The target is NADH dehydrogenase [ubiquinone] 1 alpha subcomplex subunit 2 from Apinae.

Target sequence: MAAIKFGPQLKELRILLCQTSKSSQGVRDFIKQQYVPLKRSNPQFPVLIRECSDTEPVLYARYELGVEHRVSLQNLKSEEILKCIQELATSKPK

Starting minibinder sequence: EEVFEFSLGAVKARLVRRGNRVRLYLSAGKEILPILMEVSLETAIKYARDLLEMFKEYYEEEQNQ

Predicted structure:
Amino acid sequence: MAAIKFGPQLKELRILLCQTSKSSQGVRDFIKQQYVPLKRSNPQFPVLIRECSDTEPVLYARYELGVEHRVSLQNLKSEEILKCIQELATSKPK
Amino acid sequence: EEVFEFSLGAVKARLVRRGNRVRLYLSAGKEILPILMEVSLETAIKYARDLLEMFKEYYEEEQNQ
Repeated sequence: MAAIKFGPQLKELRILLCQTSKSSQGVRDFIKQQYVPLKRSNPQFPVLIRECSDTEPVLYARYELGVEHRVSLQNLKSEEILKCIQELATSKPK
Repeated sequence: EEVFEFSLGAVKARLVRRGNRVRLYLSAGKEILPILMEVSLETAIKYARDLLEMFKEYYEEEQNQ
């Protein structure tokens, strides 16, 4: 997978997960396995990791002009989550 | 404000808790990676250990090239 570079359109990512549920296991694996290289490629880009009890894991991507995308991470594997992030990083909001 | 530090070879982790936010700084040489979390302190320490191990693997691989 090519290194992900966040463009100027994307302003913030927020990753919400549960520490214990099966539906968040992929997000927990993603943080352990994929997060370091992602941050190394984008050290100044704000990403928030937030735990919530009994919640569906979700990714929020905030763009210019207040546009925000929400992507469910429920039951996704670590590699699938990385692909979601790559797609959000290269998408241009309408 | 609470501060935790731990090292693994040439890489370091510094975890600074302020209210409900935790900033984790992974460093090696001149590189510093800031990571922002809203998690419990116990969870932040677990993540810090996991992330420091991964960061060490990348750093050591680069030093062995």

All structures and outcomes described here are computed predictions, and none comes from an experiment.

The first step changes the binder by L36I+Y47K, and the variant is predicted to bind far worse. In the starting design, L36 on binder strand 4 rests against target L48 and pairs its backbone with target I49. Y47, on binder helix 1, hydrogen-bonds to target Q19 and lies against I31. The variant cannot be placed reliably on the target, so there are no new contacts to compare, and neither change can be blamed alone. The starting design remains the parent sequence, on which the next change is made.

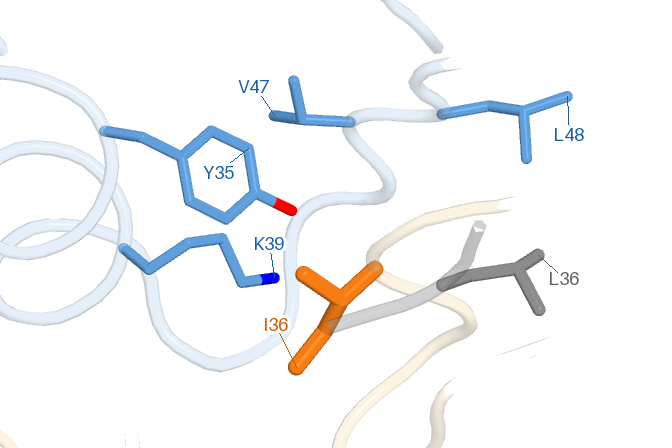
Binder change L36I beside target Y35, K39, V47 and L48, with the old side chain in gray, the new one in orange and target residues in blue. Throughout, dashed lines are the polar contacts of just the one model drawn; the text goes by what most predictions agree on, which may be fewer bonds.

Step 2, F55W on helix 1, is predicted to diminish binding. Both rings sit against target V36 and R40, but with tryptophan, binder P34 loses its backbone hydrogen bond to target K39 and binder M37 loses contact with target I49. A new salt bridge from binder D50 to target K32 does not make up the difference. The larger ring may push the strand out of position. F55 stays.

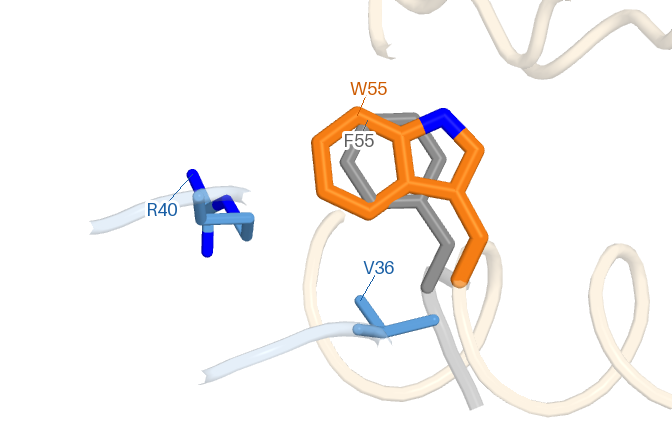
Binder change F55W with target V36 and R40.

With L33R on strand 4, the design in step 3 is predicted to bind far worse. Leucine lies against target K39 and R40, whose long side chains offer nonpolar surface beneath their charged tips. The arginine variant has no dependable bound structure, but repulsion from these positive neighbours is a reasonable inference. The parent sequence keeps L33.

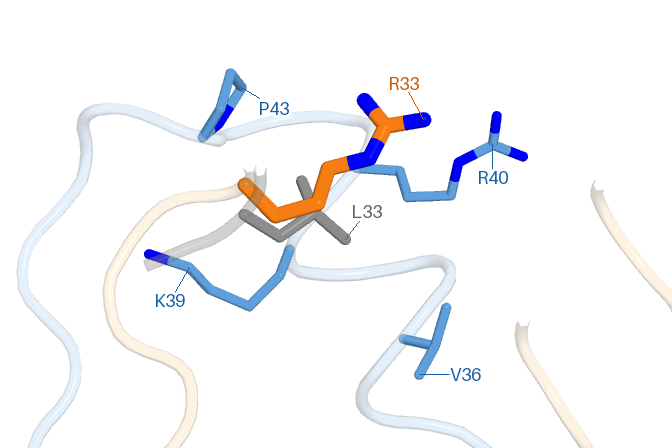
Binder change L33R, superimposed on the parent's pose, with target V36, K39, R40 and P43.

Step 4 makes Y58W on helix 1, which is predicted to bind worse. Tryptophan meets target P37 just as tyrosine does, while the hydrogen bond between the binder's P34 backbone and target K39 disappears. As at position 55, a bigger ring finds no new partner and may disturb the fit nearby. The change is dropped.

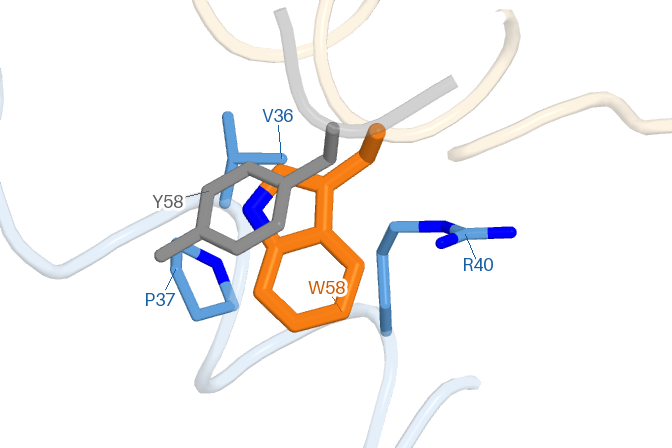
Binder change Y58W near target V36, P37 and R40.

In step 5, L36E+E42A is predicted to boost binding. On strand 4, glutamate gives up leucine's contact with target L48 but preserves the backbone hydrogen bond to target I49, which needs no particular side chain. Binder position 42, on helix 1, has no lasting contact with the target before or after. Alanine may favor the helix, but the contacts do not explain the gain, and the two changes cannot be separated. Both enter the parent sequence.

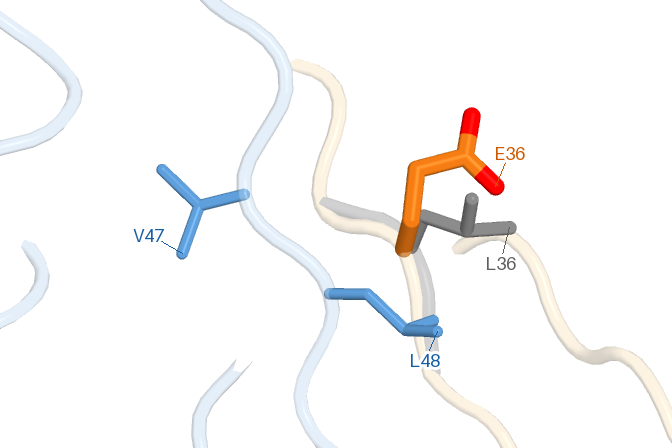
Binder change L36E beside target V47 and L48.

Step 6, M37L on strand 4, leaves predicted binding about the same. Either side chain lies against target I49, suggesting that these similarly sized nonpolar residues serve equally well here. M37 is retained.

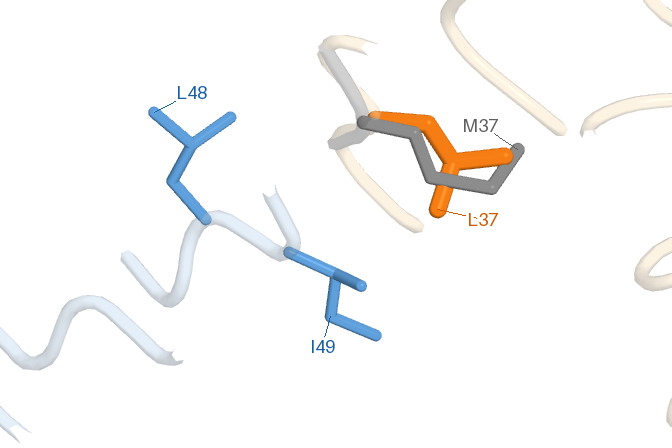
Binder change M37L with target L48 and I49.

The pair E31Q+Y58S, in step 7, is predicted to diminish binding. On strand 4, the salt bridge from E31 to target R40 becomes a hydrogen bond from neutral glutamine. On the helix, serine hydrogen-bonds to R40 but lacks the ring that covered target P37. The lost charge, the lost ring or both could be responsible, and neither change is kept.

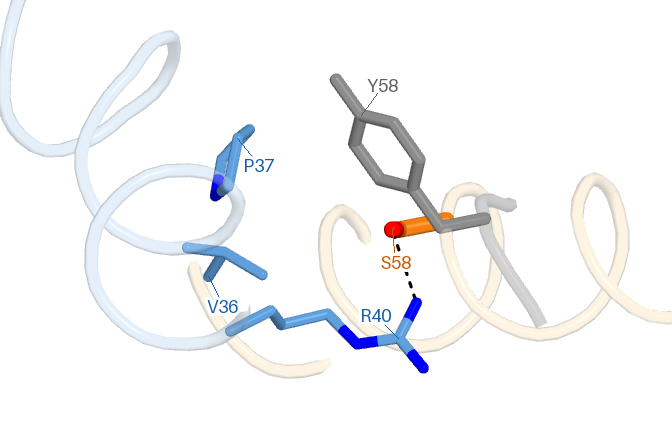
Binder change Y58S near target V36, P37 and R40.

Step 8 introduces I35V on strand 4, and predicted binding is essentially unchanged. Valine, one carbon smaller, still reaches target Y35. Elsewhere, binder V39 and L51 gain contacts with target I49 and Y35 respectively, while binder L33 comes away from target K39 and P43. These shifts may roughly cancel. The parent sequence keeps I35.

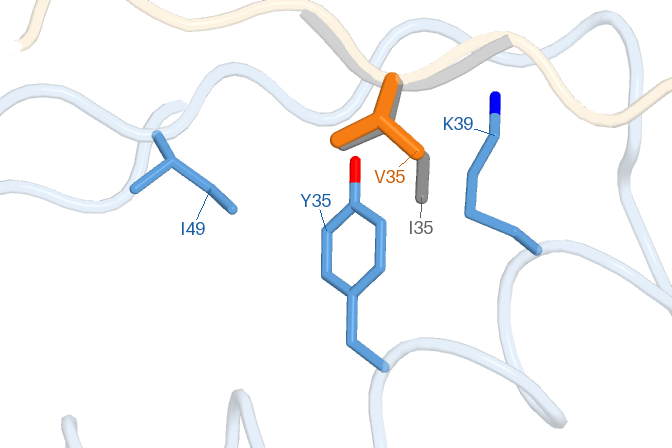
Binder change I35V among target Y35, K39 and I49.

After E62Q on helix 1, in step 9, the design is predicted to bind worse. Glutamate forms a salt bridge with target R40, whereas glutamine only grazes it. Because the two side chains are almost the same size and shape, the comparison points to the negative charge as the useful feature. E62 stays.

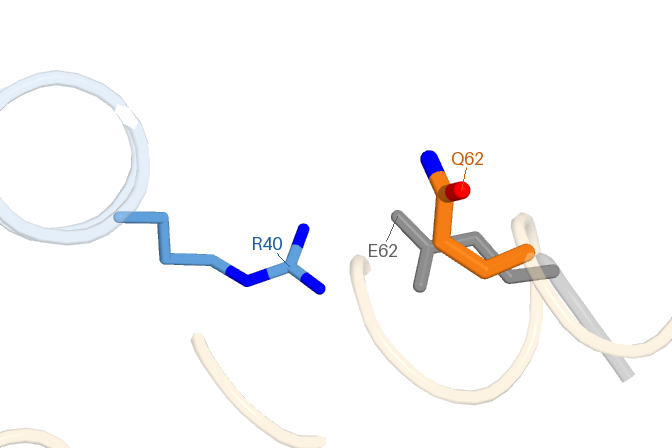
Binder change E62Q with target R40.

Step 10, D50W on helix 1, is predicted to boost binding. Aspartate lies against target K32, while tryptophan spans both K32 and R28. Binder Y47 also gains contact with target I49, and binder L51 with target Y35. An acid might seem the natural partner for basic residues, but a broad ring can cover their long hydrocarbon stems, and that is probably worth more at this spot. W50 joins the parent sequence.

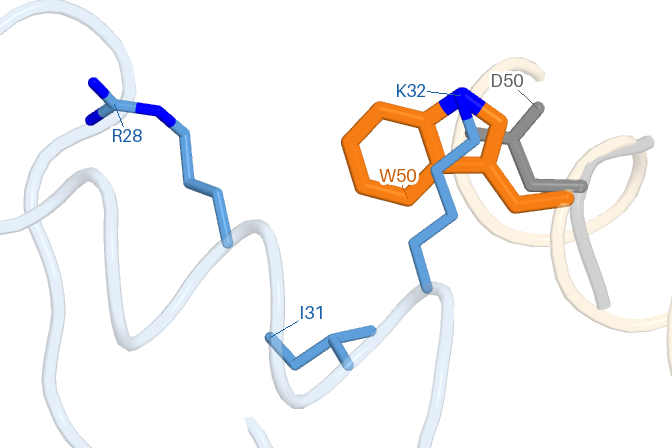
Binder change D50W beside target R28, I31 and K32.

In step 11, the variant with N20R in a binder loop is predicted to bind better. Neither asparagine nor arginine makes a persistent contact with the target, and the contacts just gained by binder Y47 and L51 are lost again. The interface therefore offers no clear reason for the result. R20 is carried forward.

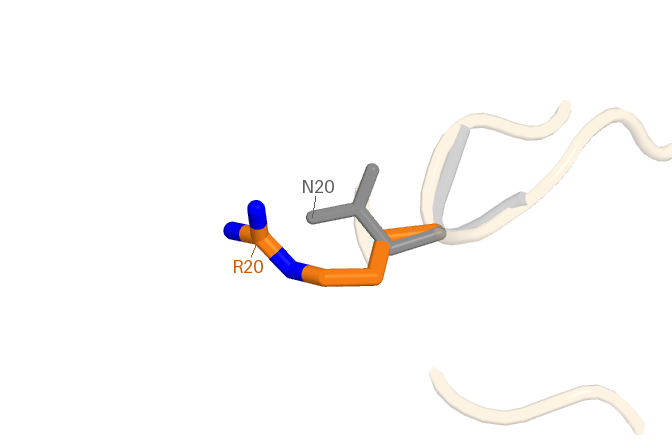
Binder change N20R, with no target residue near enough to be drawn.

Step 12 makes Y47L on helix 1 and is predicted to diminish binding. Tyrosine hydrogen-bonds to target Q19 and presses against I31. Leucine has no hydroxyl and only brushes target I31 and I49. Binder V39 picks up contact with target R50, and binder T43 with target Q19 and E51, but these apparently do not compensate for the shorter reach. Y47 remains.

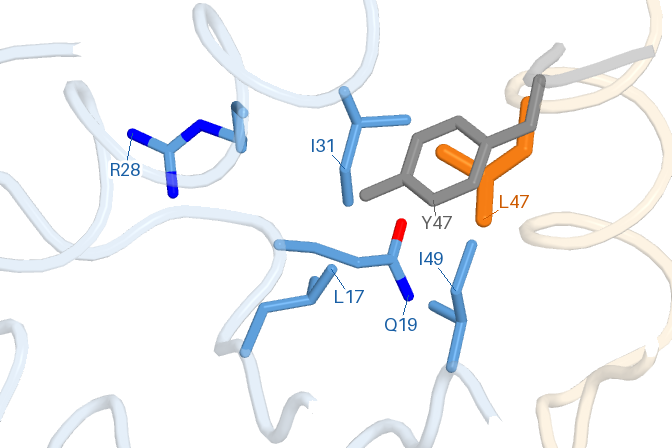
Binder change Y47L among target L17, Q19, R28, I31 and I49.

V39A, in the loop between strand 4 and helix 1, is step 13, and it is predicted to boost binding. Valine rests on target E51, which alanine hardly reaches. Binder R20 now forms a salt bridge with E51 and a hydrogen bond to its backbone. Binder S40 and T43 give up their hydrogen bonds to E51, and T43 goes from leaning on target Q19 to hydrogen-bonding with it. A plausible reading is that the smaller side chain lets the arginine reach the acid, so a change can help through another residue. A39 becomes part of the parent sequence.

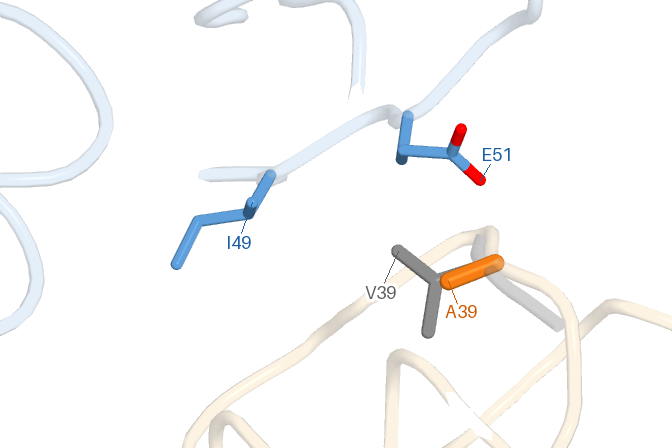
Binder change V39A with target I49 and E51.

With Y47V, the design in step 14 is predicted to bind far worse. In the current parent sequence, this helix tyrosine lies against target L17 and I31, whereas valine makes only glancing contact with I31. Binder S40 and T43 regain hydrogen bonds to target E51, but binder L33 loses target K39 and P43. Valine is probably too short to fill the site, and its branching next to the backbone also suits helices poorly. The change is discarded.

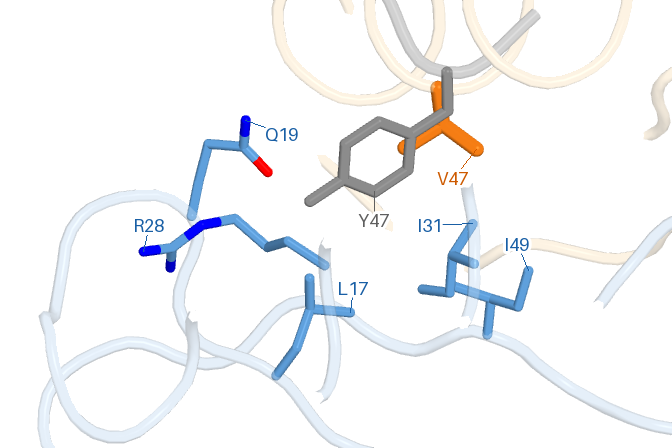
Binder change Y47V near target L17, Q19, R28, I31 and I49.

Step 15, E62M on helix 1, is predicted to diminish binding. The salt bridge to target R40 vanishes, and methionine finds no stable partner, although binder Y47 gains contact with target I49. A polar and a nonpolar neutral replacement have now both fallen short, which strengthens the inference that the charge matters. E62 is kept.

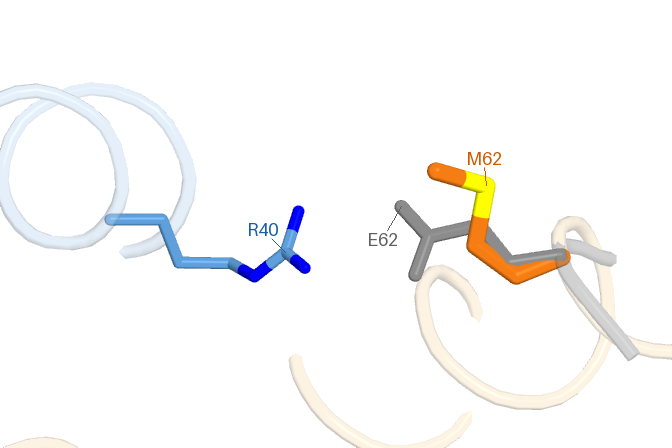
Binder change E62M beside target R40.

In step 16, Y47M is predicted to bind about as well as the parent sequence. Methionine settles against target I49 in place of tyrosine's L17 and I31. Along the strand, contact with target L48 passes from binder E38 to E36, while binder L33 loses target P43 and binder M37 loses target I49. A long, flexible side chain seems able to reach nonpolar surface that leucine and valine cannot, so a ring may not be essential. With no gain predicted, Y47 stays.

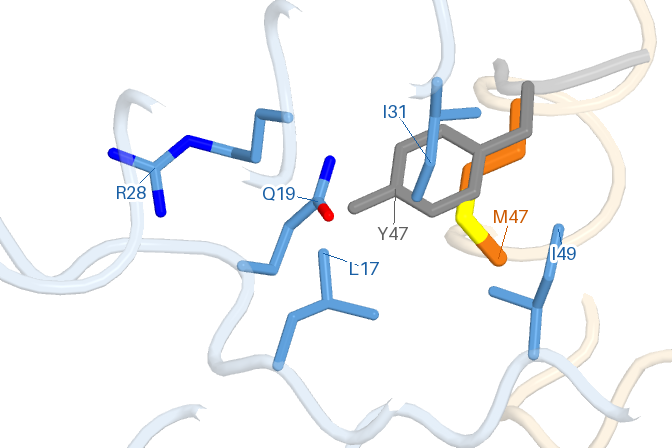
Binder change Y47M with target L17, Q19, R28, I31 and I49.

Step 17 combines Y47L+Y58I, which is predicted to diminish binding greatly. The two helix tyrosines normally cover separate patches of the target, Y47 on L17 and I31, and Y58 on P37. No trustworthy arrangement of the complex emerges for the variant. Y47L alone is unfavorable in an earlier parent sequence, and weakening both patches may unseat the helix, but the share due to Y58I is unknown. Neither change is adopted.

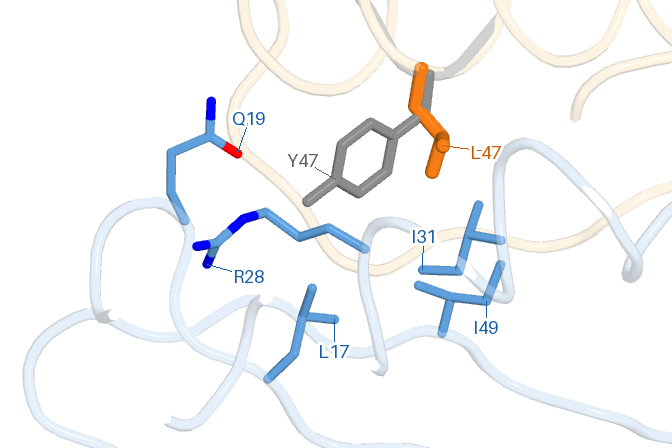
Binder change Y47L, superimposed on the parent's pose, with target L17, Q19, R28, I31 and I49.

The best design is the one from step 13. It carries N20R+L36E+V39A+E42A+D50W and is predicted to bind far better than the starting design.

Final sequence: EEVFEFSLGAVKARLVRRGRRVRLYLSAGKEILPIEMEASLATAIKYARWLLEMFKEYYEEEQNQ

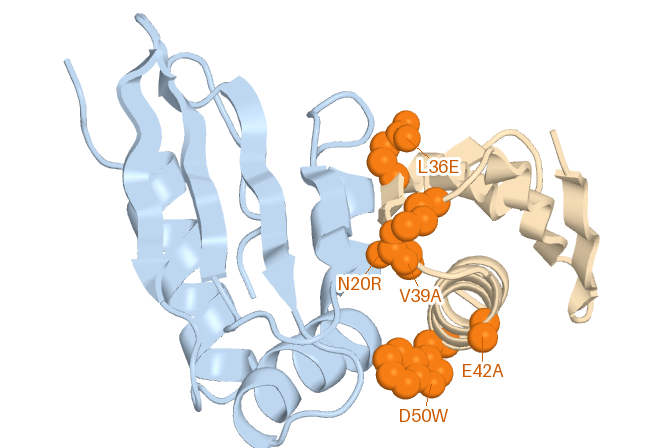
The whole final complex, with the target in pale blue, the binder in pale orange and the side chains that differ from the start as orange spheres.

Against this target, the predictions favor a binder that pairs one strand with the target's strand and lays a helix across the neighbouring surface. Binder positions 36 and 38 provide the backbone pairing with target I49 and E51, and E38 adds a salt bridge to target R50. Medium-sized nonpolar residues suit binder positions 33, 35 and 37, with valine tolerated at 35 and leucine at 37. Position 36 need not be nonpolar.

On the binder helix, the predictions favor a long side chain at 47, either tyrosine or methionine, and tryptophan at 50 across target R28 and K32. Phenylalanine at 55 and tyrosine at 58 cover target V36 and P37. Binder L51 and M54 complete this face, though neither is varied. Charge is favored where it has a partner: glutamate at 62 pairs with target R40, as does glutamate at 31, whose role is not isolated. Arginine at 20 pairs with target E51 when position 39 is the small alanine.

The changes to avoid, by these predictions, are a positive charge at binder position 33, a neutral residue at 62, a shorter branched side chain at 47, and tryptophan at 55 or 58. Removing the ring at 58 is also suspect, although it is only tried alongside other changes.